Reading a minibinder's interface with a bacterial FMN reductase-like protein

The surface this binder covers combines a short helical stretch, several loops and some strand residues, presenting aromatic and aliphatic side chains alongside arginines. It belongs to a bacterial NADPH-dependent FMN reductase-like domain-containing protein. All structures and binding outcomes here are computed, not measured.

Target sequence: MKALILDGSLEGDSLTPVAIQGMASALAGRAADAELVKLRELAIAPCAGCFGCWTRTPGECVFVDASRDVLRSYVASDIVVYVTPVTFGGYSSQLKKMLDRFIPVLDPRFIVLGSEVHHRLRYCRYPKTIGLGTLPSPDPDAERLFLNLVARNGLNVHQTVEAGVIVGVTNPASARSFADRLLDRAEVTV

Starting binder, a helical chain of 63 residues: MLTQVEFYDKLDAMSQEELIELAREVGVSEEQIEKAFELRDYYPSDAVNHRLMQHIMMKEGYL

This is the structural model for those sequences.
């Protein structure tokens, strides 16, 4: 079982690294081979909105940067974990920038899912999506927005996803316990 | 007012010629229309229409 951890932490973040340690430990306890990607350390440009990944180079962005290898790791994985400080209820700028580069994994054609129109999928299977947000203190509105945002991203790949926000994390053991509950809800088993 | 799916179904019933005409009426650029046709090199024939529909839906506030 192969996992990809997308580390959306920003410079000076003392909370998100602890949450990542907990998630990595929980995944290792389930015999998952986890790859950690620190997005702030990569040169990834914002999406240009050109859609050349559909019209010119199907399945890959026309612009080559570090996002290409991240996408290849994503497609090869069984699990992807978004780990990020919750920024006004959303993803960090580093995580948002990478997620905007995921257009190549979709098909330009549509399908109706329930009461909504979504893109068809390019591949026959996708990594299971899990969201793990960090906050320094309780903020129920920010937590709710984050959970909704991850759920909306999961719908882009036709998934119901699991997400959670861990508050004030300073202890890797408590982060591990939180991550284990997330992985159990997501049915990530050995 | 139509729901997103009702509007989608209306567009999906249109011919390609009708979609092009509507795209122009709602302000989709000629460049965007031309790029939609590039999809025919890589995808089944309905991909061009779905891309035109996406542009129209964005202009009309359904996406």
């Amino acid at each position: 079982m192969k996992a990809l951890i997308l580390d959306g932490s920003l410079e000076g973040d003392s909370l998100t690294p602890v949450a990542i340690q907990g998630m990595a430990s929980a995944l290792a306890g389930r015999a998952a081979d986890a790859e950690l990607v620190k997005l702030r350390e990569l040169a990834i440009a914002p999406c240009a909105g050109c859609f050349g990944c559909w019209t010119r180079t199907p399945g890959e962005c026309v612009f080559v940067d570090a996002s290409r290898d991240v996408l290849r790791s994503y497609v090869a994985s069984d699990i992807v974990v978004y780990v990020t400080p919750v920024t006004f209820g959303g993803y960090s700028s580093q995580l948002k920038k990478m997620l905007d580069r995921f257009i190549p994994v979709l098909d330009p054609r549509f399908i109706v899912l329930g009461s909504e129109v979504h893109h068809r999928l390019r591949y026959c299977r996708y990594p299971k999506t899990i969201g793990l947000g960090t906050l320094p203190s309780p903020d129920p509105d920010a937590e709710r927005l984050f959970l909704n945002l991850v759920a909306r991203n999961g719908l882009n790949v036709h998934q119901t996803v699991e997400a959670g926000v861990i508050v004030g994390v300073t202890n890797p053991a408590s982060a591990r316990s939180f991550a284990d509950r997330l992985l159990d809800r997501a049915e990530v088993t050995v | 007012m139509l729901t997103q799916v009702e509007f989608y179904d209306k567009l999906d019933a249109m011919s390609q010629e009708e979609l092009i005409e509507l795209a122009r009426e709602v302000g989709v650029s000629e460049e965007q229309i031309e790029k939609a046709f590039e999809l025919r090199d890589y995808y089944p024939s309905d991909a061009v229409n779905h891309r035109l529909m996406q542009h129209i839906m964005m202009k009309e506030g359904y996406l």

Every change is to the binder, and each design is compared with the parent, meaning the best design so far.

The first design has isoleucine in place of both Tyr8, which lies against target Phe110, Val112 and Val117, and Lys35, which grazes target Thr55. It should bind far less avidly than the parent. No reliable complex emerges, so new contacts are unknown, but isoleucine may cover that hydrophobic patch poorly.

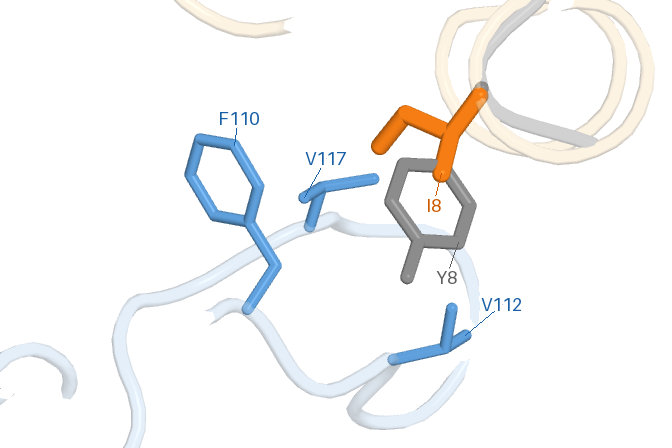
Isoleucine in place of Tyr8, overlaid on the parent's pose near target Phe110, Val112 and Val117, with the old side chain gray, the new one orange and target residues blue. In every panel, a dashed line is a polar contact in that particular model; only those that persist from model to model count as bonds in the text.

Next comes glutamate in place of Arg51, which rests on target Phe51 and Trp54, with asparagine in place of Met57, which brushes target Val117. The predicted interaction loses much of its strength. The placement is uncertain, though a carboxylate is plausibly a poor neighbor for aromatic faces.

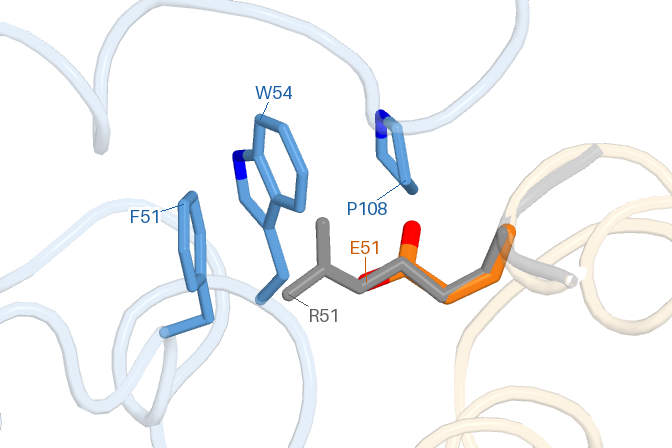
Glutamate in place of Arg51, overlaid on the parent's pose near target Phe51, Trp54 and Pro108.

Another design puts leucine in place of Tyr8, on the hydrophobic patch, and glutamate in place of Tyr43, a loop residue that touches target Pro108 and hydrogen-bonds to target Arg122. The modelled interaction is severely undermined, with no dependable pose. Glutamate could pair with arginine, but that apparently cannot offset removing both rings.

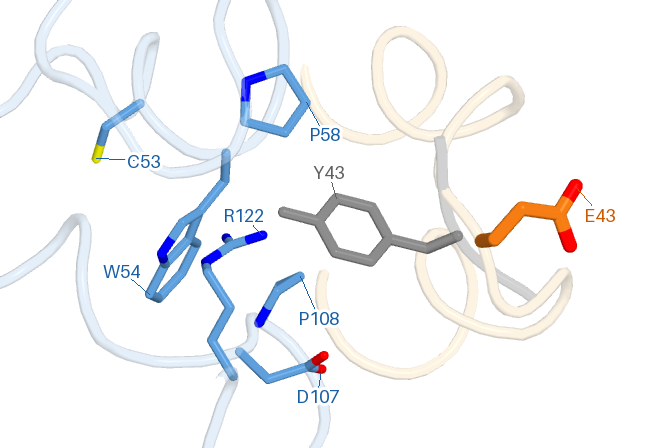
Glutamate in place of Tyr43, with target Trp54, Pro108 and Arg122.

Now take phenylalanine in place of Leu39, which contacts target Trp54, Thr55 and Pro108, plus glutamate in place of Asp46, at the fringe of target Arg109. This variant is predicted to bind much less tightly. Its geometry is unresolved, but a rigid ring may crowd position 39.

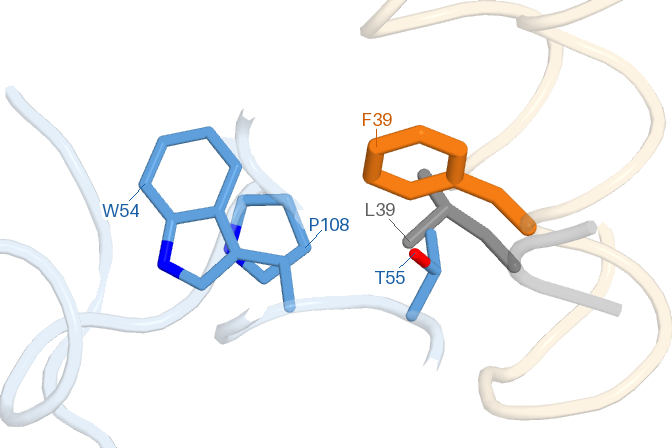
Phenylalanine in place of Leu39, with target Trp54, Thr55 and Pro108.

Valine in place of Tyr8, beside target Phe110, comes with tryptophan in place of Asp46, near target Arg109. The computed effect on binding is strongly detrimental, and the binder finds no convincing position. Valine probably reaches too little of the patch, and an acid near arginine is lost too.

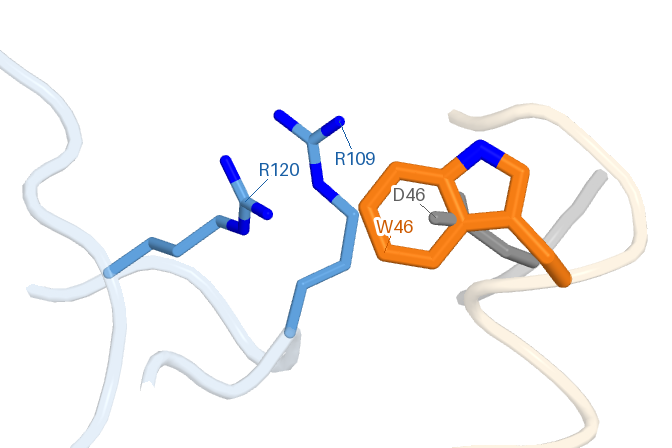
Tryptophan in place of Asp46, overlaid on the parent's pose near target Arg109 and Arg120.

The next pair is threonine in place of Tyr42, which leans on target Thr55 and Pro58, and lysine in place of Arg51, against the target's aromatic pair. The model suggests this diminishes binding. No trustworthy pose results. Charge is preserved, so the loss of flat surfaces, ring or guanidinium, may be responsible.

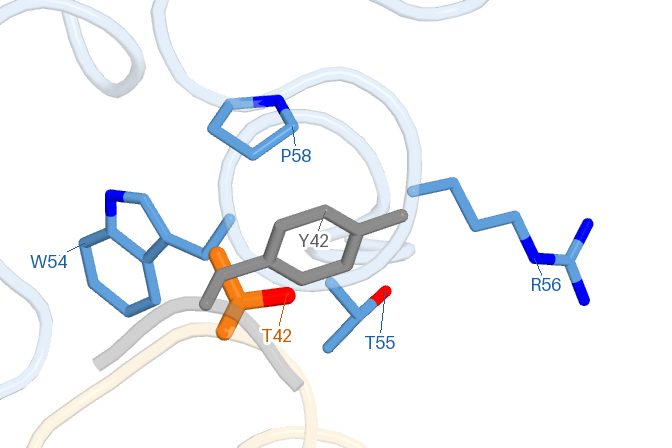
Threonine in place of Tyr42, with target Thr55 and Pro58.

Histidine in place of Leu39 and leucine in place of Tyr43 alter neighbors that both touch target Pro108. This mutant should bind far less avidly. Its contacts cannot be read reliably, but leucine has no hydroxyl to offer target Arg122.

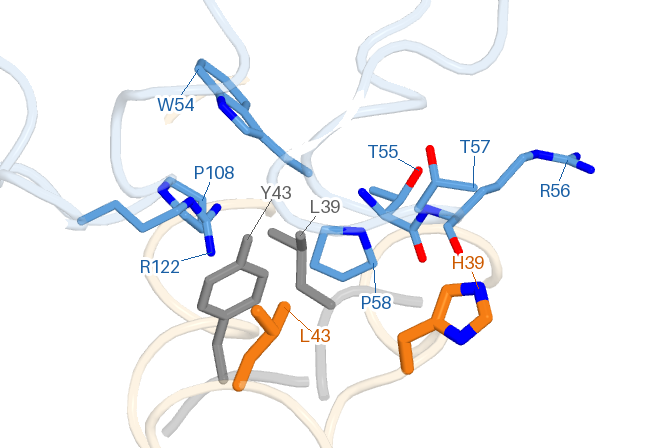
Leucine in place of Tyr43 and histidine in place of Leu39, with target Trp54, Pro108 and Arg122.

Then we have histidine in place of Tyr8, over the target's valines, and arginine in place of Leu39, against target Trp54. The interaction is predicted to weaken greatly, and docking is uncertain. Histidine is smaller and more polar than tyrosine, while arginine brings positive charge toward an arginine-bearing surface. Either could hurt.

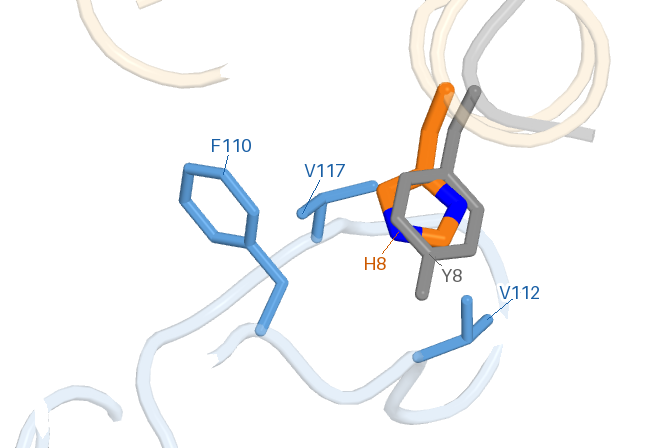
Histidine in place of Tyr8, with target Phe110, Val112 and Val117.

Methionine in place of Leu39, by target Trp54, accompanies asparagine in place of His50, which contacts target Arg109 and Phe110 and hydrogen-bonds to the latter's backbone. The modelled interaction is badly undermined, leaving no credible pose. Asparagine can hydrogen-bond, but may not reproduce the ring's reach and packing.

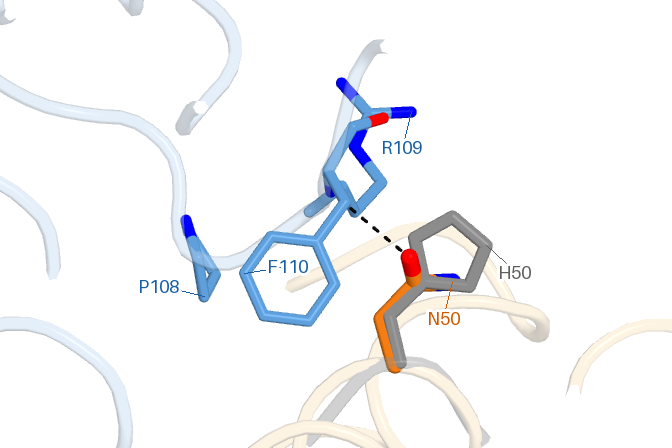
Asparagine in place of His50, with target Arg109 and Phe110.

Aspartate in place of Glu38, which skims target Thr55 and Arg56, is paired with arginine in place of Asp46, which skims target Arg109. Predicted binding is much less tight. With no settled pose and such light original contacts, the cause is unclear, though repulsion from target Arg109 is possible.

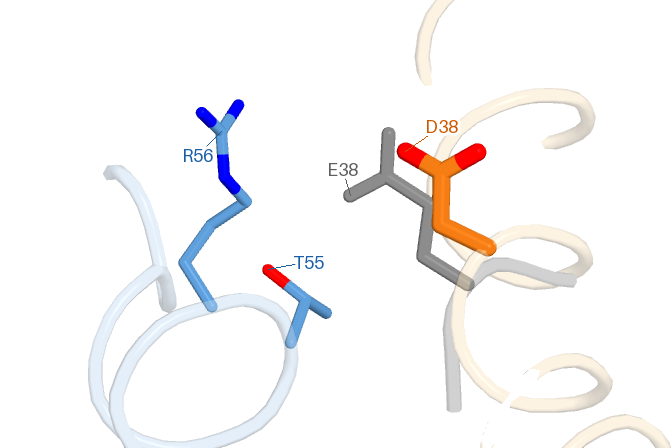
Aspartate in place of Glu38, overlaid on the parent's pose near target Thr55 and Arg56.

Consider tryptophan in place of Tyr43, the partner of target Arg122, with isoleucine in place of Arg51, against target Phe51 and Trp54. The expected effect is detrimental, and the complex is poorly defined. Tryptophan lacks tyrosine's hydroxyl, and branched isoleucine may fit the target's rings badly.

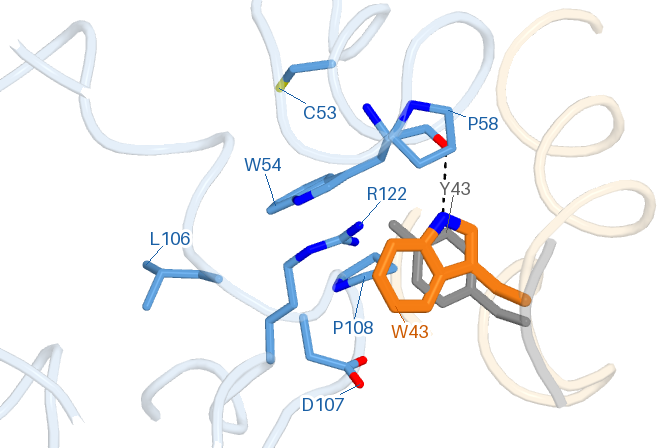
Tryptophan in place of Tyr43, with target Trp54, Pro108 and Arg122.

Another design has glutamate in place of both Leu39 and Tyr42, which together cover target Trp54, Thr55, Pro58 and Pro108. By the model's account, binding likely falls sharply. No pose is reliable, but burying carboxylates against this largely nonpolar surface would be costly.

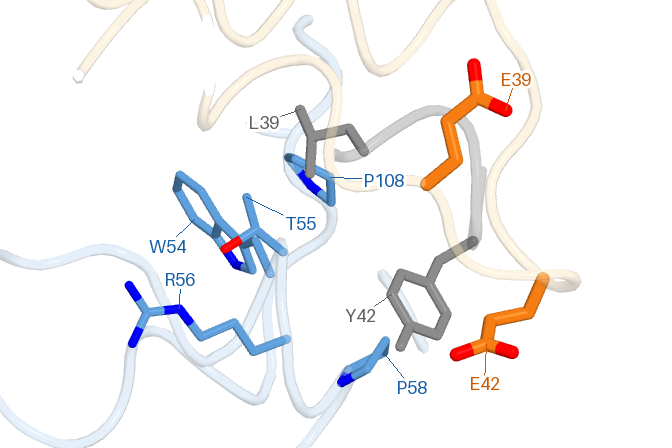
Glutamate in place of Tyr42 and Leu39, with target Trp54, Thr55, Pro58 and Pro108.

Histidine in place of Gln54, which touches target Phe110, comes with phenylalanine in place of His55, which has no consistent target contact. This mutant should bind more avidly, and it becomes the parent. Binder His54 still meets target Phe110, binder Phe55 makes no lasting contact, and binder Tyr43 loses its packing against target Arg122. A ring may suit Phe110 better than an amide, but the contacts don't clearly explain the gain.

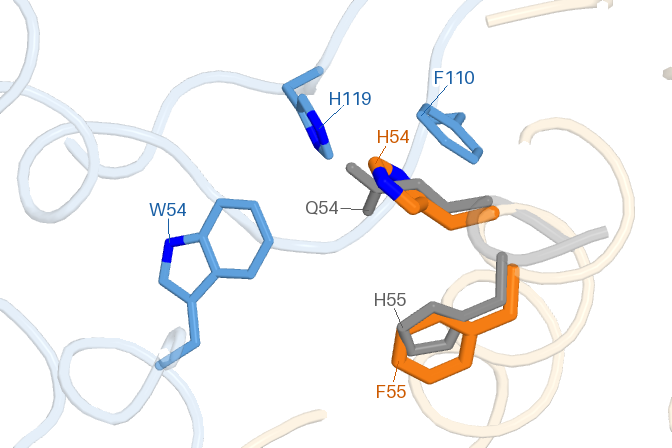
Histidine in place of Gln54 and phenylalanine in place of His55, with target Trp54, Phe110 and His119.

On that parent, aspartate goes in place of Lys35, which grazes target Thr55, and tyrosine in place of Arg51, against target Phe51 and Trp54. The predicted interaction gains strength, and both changes are kept. Binder Tyr51 retains those partners and adds target Thr55, which Asp35 only brushes and binder Tyr42 leaves. Binder Tyr43 regains its packing with target Arg122, binder Asp46 settles against target Arg109, and binder His54 reaches target Phe51. Aromatic packing and an acid near target Arg56 could both contribute.

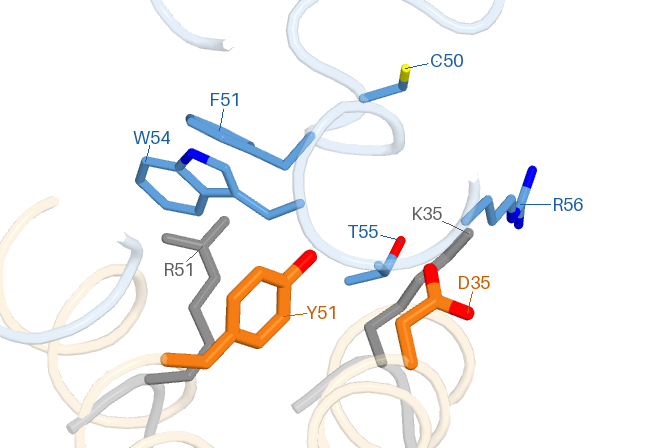
Tyrosine in place of Arg51 and aspartate in place of Lys35, with target Phe51, Trp54, Thr55 and Arg56.

Next is asparagine in place of Asp12, which lacks a regular target contact, and threonine in place of Leu39, against target Trp54, Thr55 and Pro108. The modelled interaction is strengthened, making this the parent. Asn12 stays clear of the target and Thr39 only grazes target Thr55, yet binder Tyr43, Met53 and Met58 now reach target Trp54, Phe110 and Phe51, respectively. A smaller residue at 39 may let its neighbors settle closer, which would fit the poor showing of bulkier replacements, although those had different partner changes and an earlier parent.

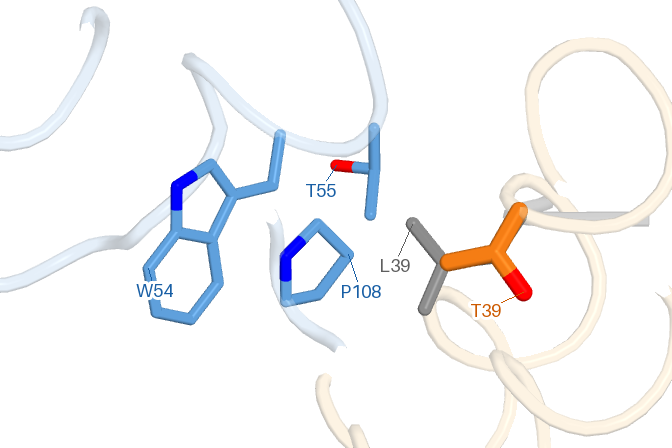
Threonine in place of Leu39, with target Trp54, Thr55 and Pro108.

Methionine in place of Ala47, against target Arg109, is combined with phenylalanine in place of Met58, against target Phe51. The variant is predicted to bind much less tightly. No dependable complex forms in the model. Both changes add bulk, so crowding is a reasonable guess.

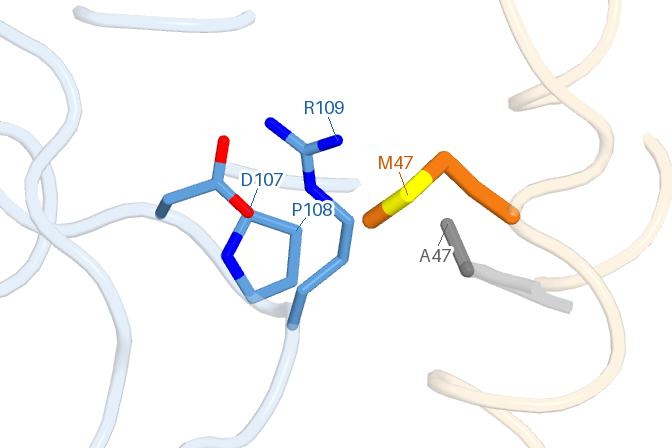
Methionine in place of Ala47, with target Asp107, Pro108 and Arg109.

Valine in place of Gln4, which touches target Val117 and hydrogen-bonds to its backbone, joins aspartate in place of Glu38, now resting on target Thr55. The computed effect is detrimental. Both new residues keep their packing partners, but the hydrogen bond disappears. That loss is the likeliest reason, though the shorter acid may share the blame.

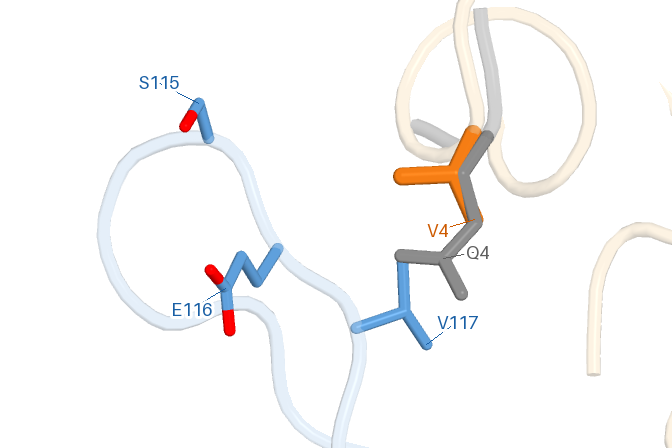
Valine in place of Gln4, with target Ser115, Glu116 and Val117.

The best design overall therefore carries Asn12, Asp35, Thr39, Tyr51, His54 and Phe55. It is predicted to bind far better than the starting binder, with a confidently modelled interface.

Final sequence: MLTQVEFYDKLNAMSQEELIELAREVGVSEEQIEDAFETRDYYPSDAVNHYLMHFIMMKEGYL

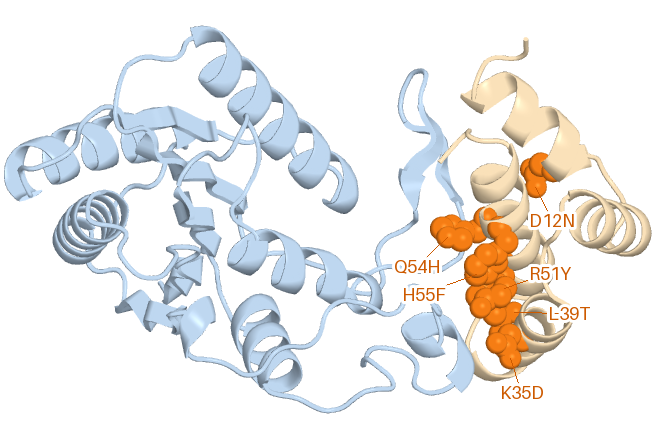
The final complex, with the target pale blue, the binder pale orange and side chains that differ from the start as orange spheres.

Since changes always came in pairs, the preferences of single positions are inferences. The predictions favor aromatic coverage of target Phe51, Trp54 and Phe110. In the final model, binder Tyr51 and His54 span the first two, Phe55 and Met58 meet target Phe51, and His54 also touches target Phe110 and hydrogen-bonds to target His119. Binder Tyr8, assisted by Val5, covers the patch around target Val112, while Tyr42 rests on target Pro58.

They also favor retaining well-placed hydrogen bonds: binder Gln4 to the backbone of target Val117, His50 to that of target Phe110, and Tyr43 to target Arg122 and the backbone of target Trp54. Acids suit the edges, where binder Glu31 and Asp35 form salt bridges with target Arg56 and binder Asp46 lies against target Arg109.

Small side chains look preferable at binder positions 39 and 47. The predictions argue against adding bulk there, shrinking Tyr8 or Tyr42, replacing Tyr43 or His50, putting acids on the nonpolar center, or facing target Arg109 with another positive charge.